Q: The target is acidic phospholipase A2 CM-II from Bitis: DLTQFGNMINKMGQSVFDYIYYGCYCGWGGQGKPRDATDRCCFVHDCCYGKMGTYDTKWTSYKYEFQDGDIICGDKDPQKKELCECDRVAAICFANSRNTYNSKYFGYSSSKCTETEQC

The starting nanobody, numbered sequentially, is: QVQLQESGGGLVQAGGSLRLSCAKSGRTVDIDAMGWFRQAPGKEREFVAAIIFILDSSNYADSVKGRFTILRDKGMNTAYLQMNSLEPEDTAVYYCAARSFGSGGYPSQLFWGQGTQVTVSS

A: None of these binders has been made or tested, so all structures and binding effects are predictions.

Q: Does L110G, in the binder's CDR3, disrupt association with the target?

A: No, it is predicted to promote association, and this mutant becomes the template. The starting design has no reliable pose, whereas G110 now sits lightly against target W28. That slight contact does not explain the gain.

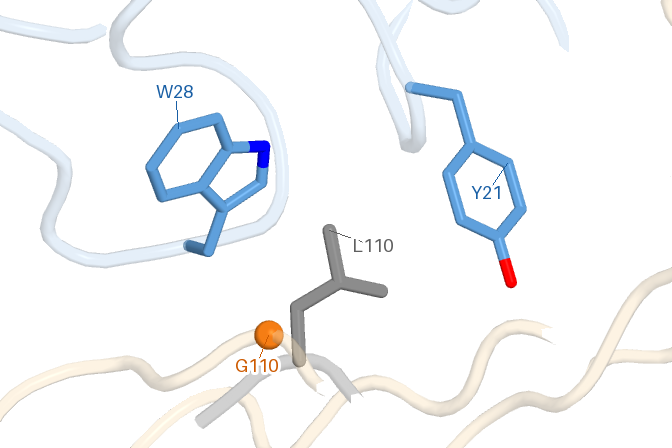
L110G near target Y21 and W28, with the old side chain gray, the new one orange and target residues blue. Throughout, dashed lines are the polar contacts of just the one model drawn; the text counts only contacts that most of the models share.

Q: What verdict would you give L55H, in CDR2?

A: Unfavourable; predicted binding goes down. L55 grazes target T3 and V16, and with histidine the binder cannot be placed reliably. This patch may prefer a nonpolar partner, and leucine stays.

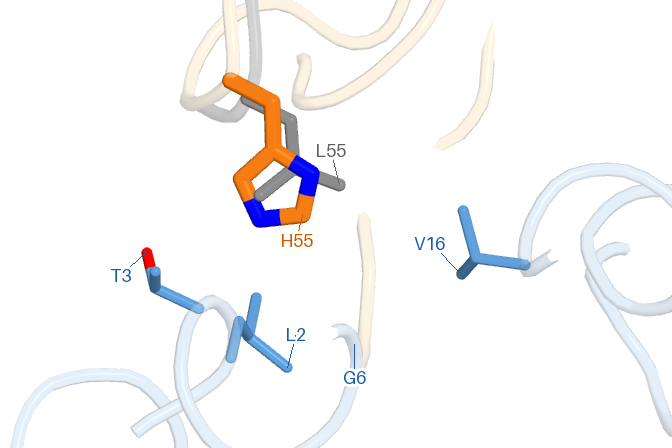
L55H beside target L2, T3, G6 and V16.

Q: Should the CDR2 mutant S58V bind worse than the template?

A: No, it is expected to bind about the same. Serine and valine both only brush target F17, so the extra nonpolar surface seems to go unused. S58 stays.

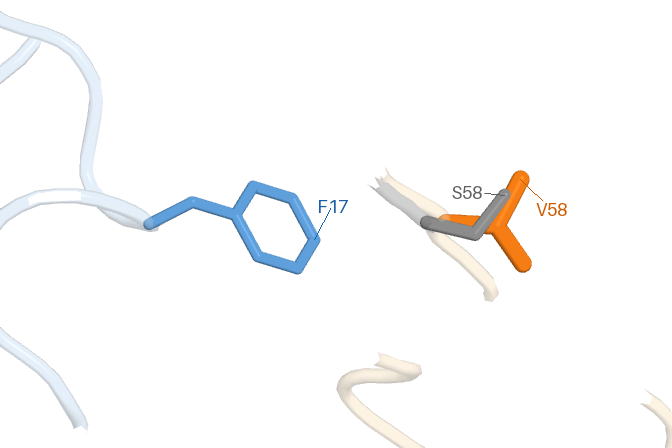
S58V beside target F17.

Q: Does S108G, in CDR3, disrupt association?

A: No, modelled association improves, and G108 joins the template. Glycine gives up serine's packing against target W28 but keeps the backbone hydrogen bond with target G29. Nearby, the backbone of binder G104 gains a bond to target T57, while binder S103 loses one to target D56. Glycine's flexibility may let the loop settle more comfortably.

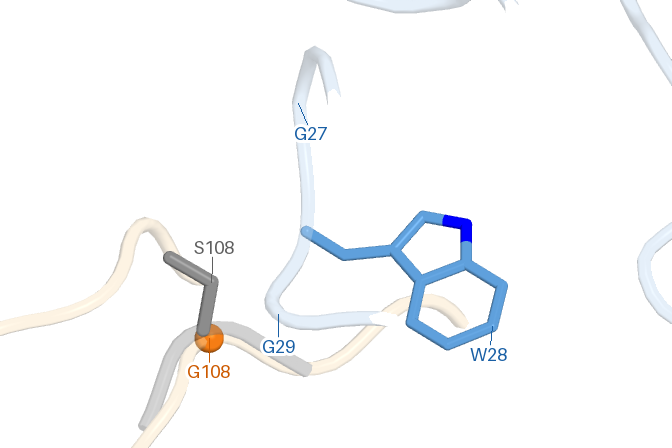
S108G with target G27, W28 and G29.

Q: What is your verdict on G102P, also in CDR3?

A: Favourable; predicted binding goes up, and P102 is carried forward. Glycine only skims target Y49, T57 and K58, whereas proline rests against target W28 and D46. Binder F37, R99 and W112 also gain packing with target F106, G27 and G107, respectively. The ring plausibly adds contact surface while stiffening the loop.

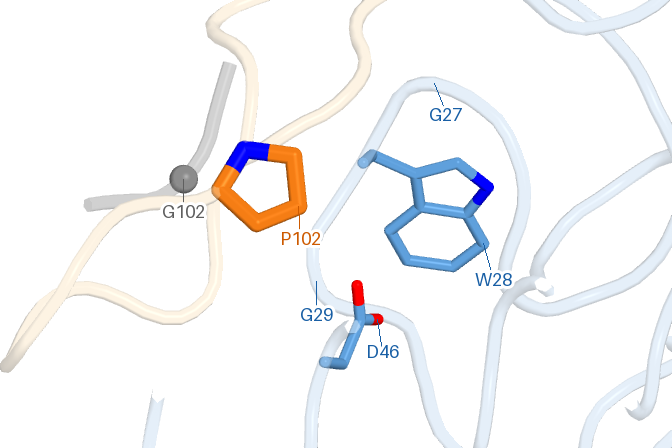
G102P with target G27, W28, G29 and D46.

Q: Should P107S, in the same loop, bind worse than the template?

A: Yes, it is predicted to bind worse, so P107 stays. Proline's backbone bond with target G29 gives way to serine hydrogen bonds with target D46 and the backbone of target Y25 and W28. However, binder A97 loses its bond and packing with target Y21, and binder R99 leaves target G27. Those losses may outweigh the new bonds.

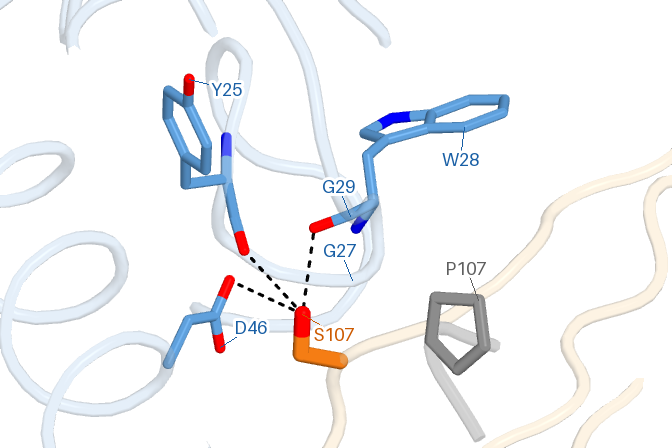
P107S with target Y25, G27, W28, G29 and D46, the old binder overlaid on the new pose.

Q: Does D32Y, in CDR1, disrupt association?

A: Yes, predicted association is severely disrupted. D32 forms a salt bridge with target K58, which neutral tyrosine cannot replace, and the ring only grazes target I20 and G27. Binder D30 takes up a bridge to K58, apparently without compensating, while binder R99 and F101 lose contacts with target I20. D32 stays.

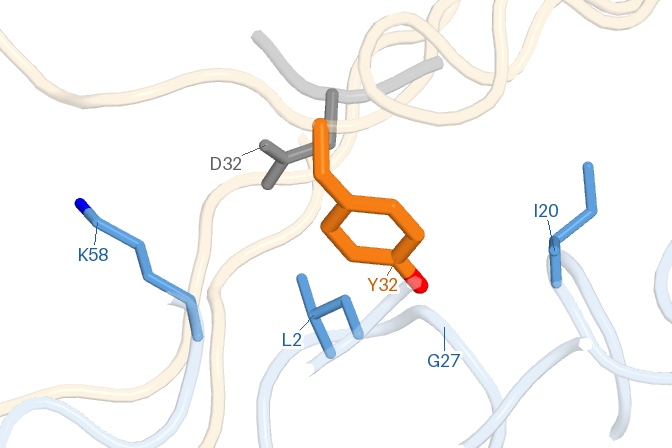
D32Y with target L2, I20, G27 and K58.

Q: What verdict would you give A33V in CDR1 together with I54V and S57A in CDR2?

A: Unfavourable; computed binding goes down, and none is kept. V33 presses on target I20 and Y21, which alanine scarcely reaches. V54 retains the packing with target L2 and W59, and A57 that with target F17. Binder R99 loses its hydrogen bond to the target I20 backbone, a possible cost, but no single substitution can be blamed.

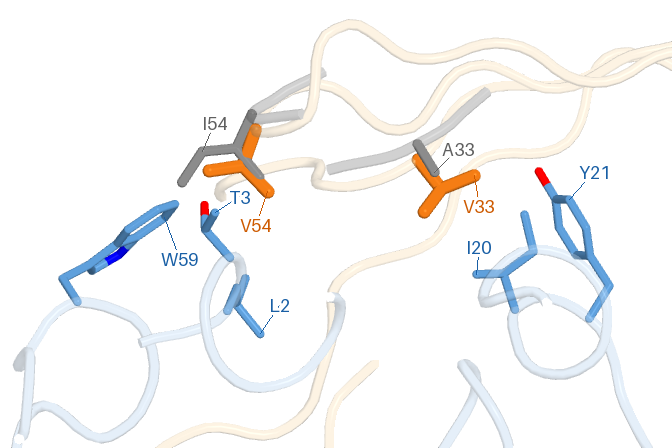
I54V and A33V with target L2, T3, I20, Y21 and W59.

Q: Should the CDR3 mutant R99K bind worse than the template?

A: Yes, it is expected to bind far worse, so R99 stays. Arginine bonds to the backbone of target I20 and lies against target Y21, G27 and W28. Lysine keeps the charge and the aromatic neighbours but loses the bond and the G27 contact. Hydrogen-bond geometry thus seems more important than charge.

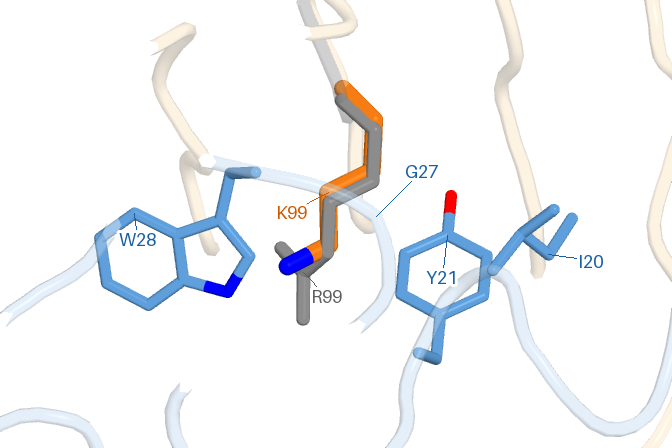
R99K with target I20, Y21, G27 and W28.

Q: Does I52L, in CDR2, disrupt association?

A: Yes, modelled association falls sharply, and I52 stays. Isoleucine fits against target V16, F17 and I20, while leucine holds only F17. Binder S57 also loses target F17, and binder R99 loses target G27. Since the side chains are isomers, this hydrophobic patch appears to select for shape.

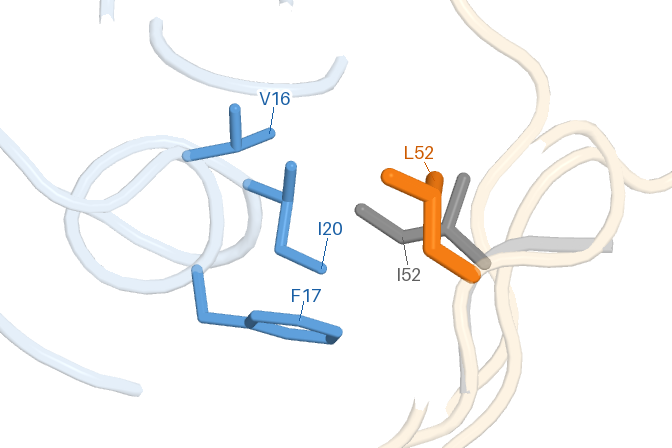
I52L with target V16, F17 and I20.

Q: What is your verdict on combining I52V, R99F and P107F?

A: Strongly unfavourable; predicted binding drops a long way, and the template stands. V52 keeps only target F17. F99 keeps only target Y21, and its ring cannot donate a hydrogen bond to target I20. F107 leans on target G29 and G30 but loses the backbone bond with G29. The individual costs cannot be separated, though the losses at 52 and 99 resemble those of I52L and R99K.

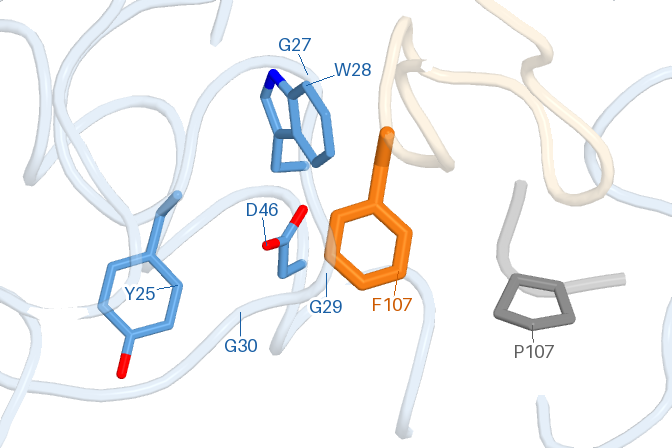
P107F with target Y25, G27, W28, G29, G30 and D46, the old binder overlaid on the new pose.

Q: Should R99W with S100R, both in CDR3, bind worse than the template?

A: No, the pair is predicted to bind better and becomes the template. Tryptophan, which has a ring NH, preserves the bond to the target I20 backbone. It also packs against I20 and keeps target Y21 and W28, though it leaves G27. R100, like serine, touches the target only lightly, at G27 and K58. The contacts point toward W99, but neither substitution is seen alone.

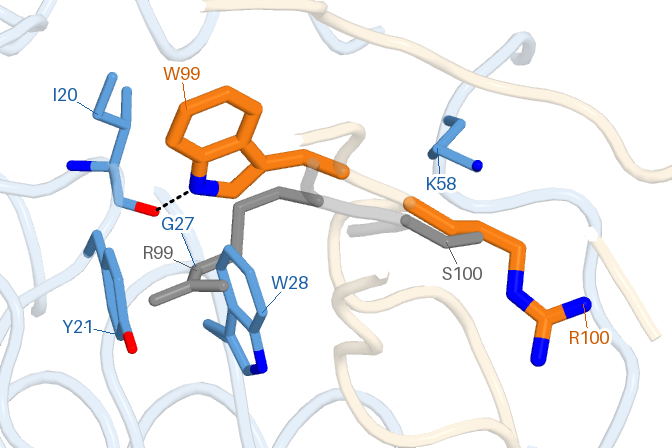
R99W and S100R with target I20, Y21, G27, W28 and K58.

Q: Does A33V alone disrupt association?

A: No, predicted association is essentially unaffected, and A33 stays. Alanine has no stable target contact in this template, and valine just reaches target I20. Shifts elsewhere may cancel out: binder I52 regains I20, for example, while binder P102 loses target G27 and D46.

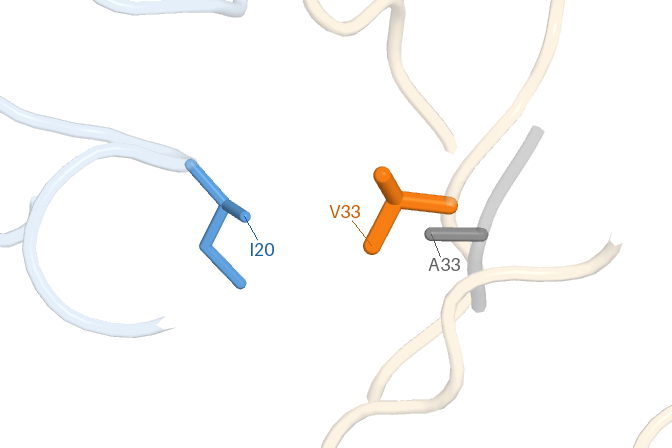
A33V beside target I20.

Q: What verdict would you give I54V, P107S and G110L together?

A: Favourable; computed binding goes up, and all three enter the template. V54 keeps isoleucine's packing with target L2 and W59, and S107, like the proline it replaces, skims target G29 and G30. The restored L110 rests on target Y21, whereas glycine only brushes W28. Binder S103 and Y106 gain hydrogen bonds to target T57 and K58, respectively, although binder W99 and W112 lose target W28. No substitution can take the credit alone, but the earlier results for P107S and L110G suggest that context matters.

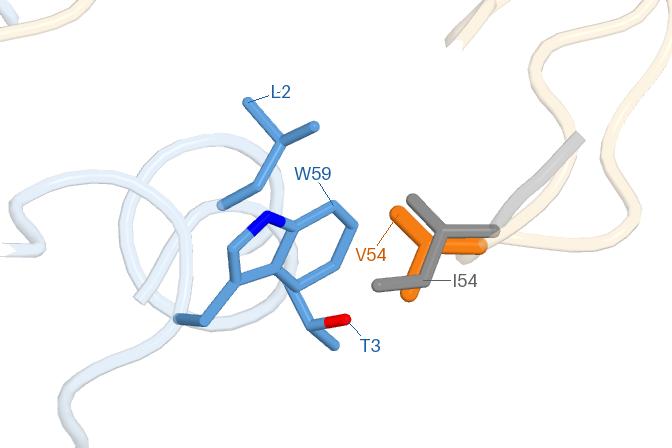
I54V with target L2, T3 and W59.

Q: Should G108D bind worse than the template?

A: Yes, it is expected to bind far worse, so G108 stays. The backbone bond with target G29 disappears, aspartate finds no lasting contact, and binder Y106 loses its packing with target K58. Since glycine also beats serine, the loop probably fits best with no side chain here.

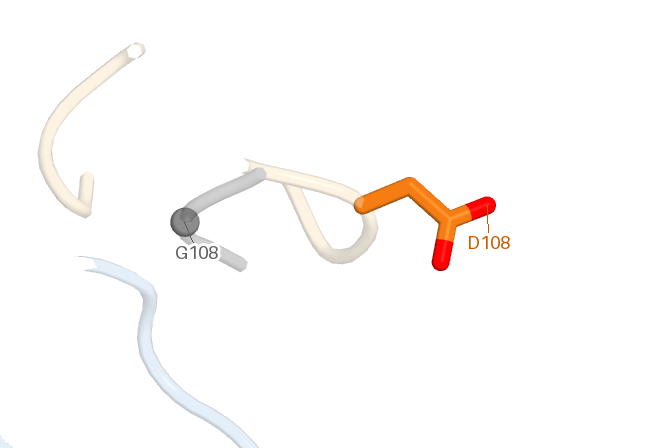
G108D, the old binder overlaid on the new pose, with no target residue close enough to draw.

Q: Does S107V disrupt association?

A: No, modelled association is about the same, and S107 stays. Both residues have only glancing contact with target G29 and G30, which may be why the change in polarity matters little.

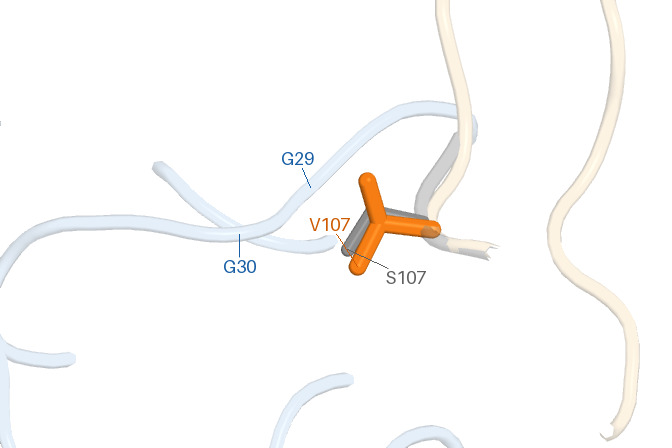
S107V beside target G29 and G30.

Q: What is your verdict on W99S?

A: Unfavourable; predicted binding goes down, and W99 stays. Serine loses both the hydrogen bond and the packing with target I20, merely grazing target Y21 and G27. Its hydroxyl can donate a bond but is probably too far away. Binder W112 also loses target Y21.

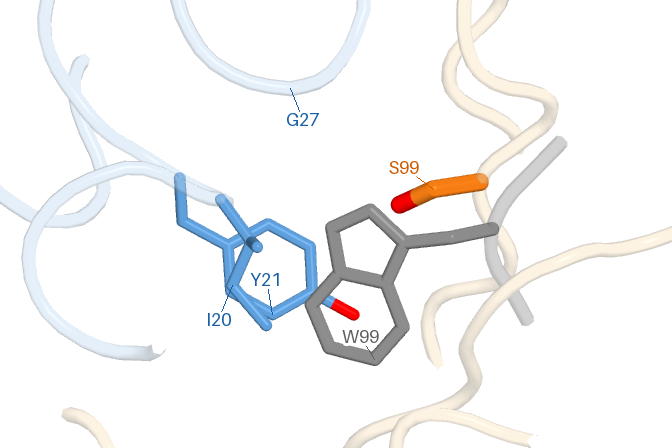
W99S with target I20, Y21 and G27.

Q: Which design comes out best overall?

A: The current template, which has a confidently modelled interface and is predicted to bind far better than the start. It carries I54V, R99W, S100R, G102P, P107S and S108G, with position 110 back to leucine: QVQLQESGGGLVQAGGSLRLSCAKSGRTVDIDAMGWFRQAPGKEREFVAAIIFVLDSSNYADSVKGRFTILRDKGMNTAYLQMNSLEPEDTAVYYCAAWRFPSGGYSGQLFWGQGTQVTVSS

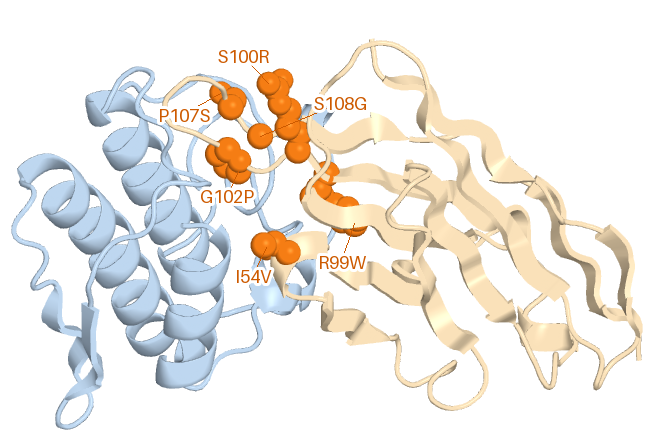
The whole final complex, target pale blue and binder pale orange, with side chains that differ from the start as orange spheres.

Q: What does this target want from a binder?

A: The predictions favour a well-fitted hydrophobic CDR2, with isoleucine at 52 against target V16 and F17, valine or isoleucine at 54 against target L2 and W59, and leucine at 55 against target T3 and V16. In CDR1, they favour aspartate at 32, paired with target K58.

In CDR3, they favour a large donor at 99 that reaches the target I20 backbone, as tryptophan and arginine do, along with proline at 102 against target D46 and glycine at 108 bonded to target G29. Binder F101 covers target L2, I20 and G27, and binder residues 103 to 106 supply hydrogen bonds to target G53, T57 and K58. Binder L110 and framework F37, R45 and W112 surround target Y21.

They disfavour reshaping binder position 52, or placing tyrosine at 32, histidine at 55, lysine or serine at 99, or aspartate at 108. Valine alone at the lightly engaged positions 33, 58 or 107 brings no predicted gain.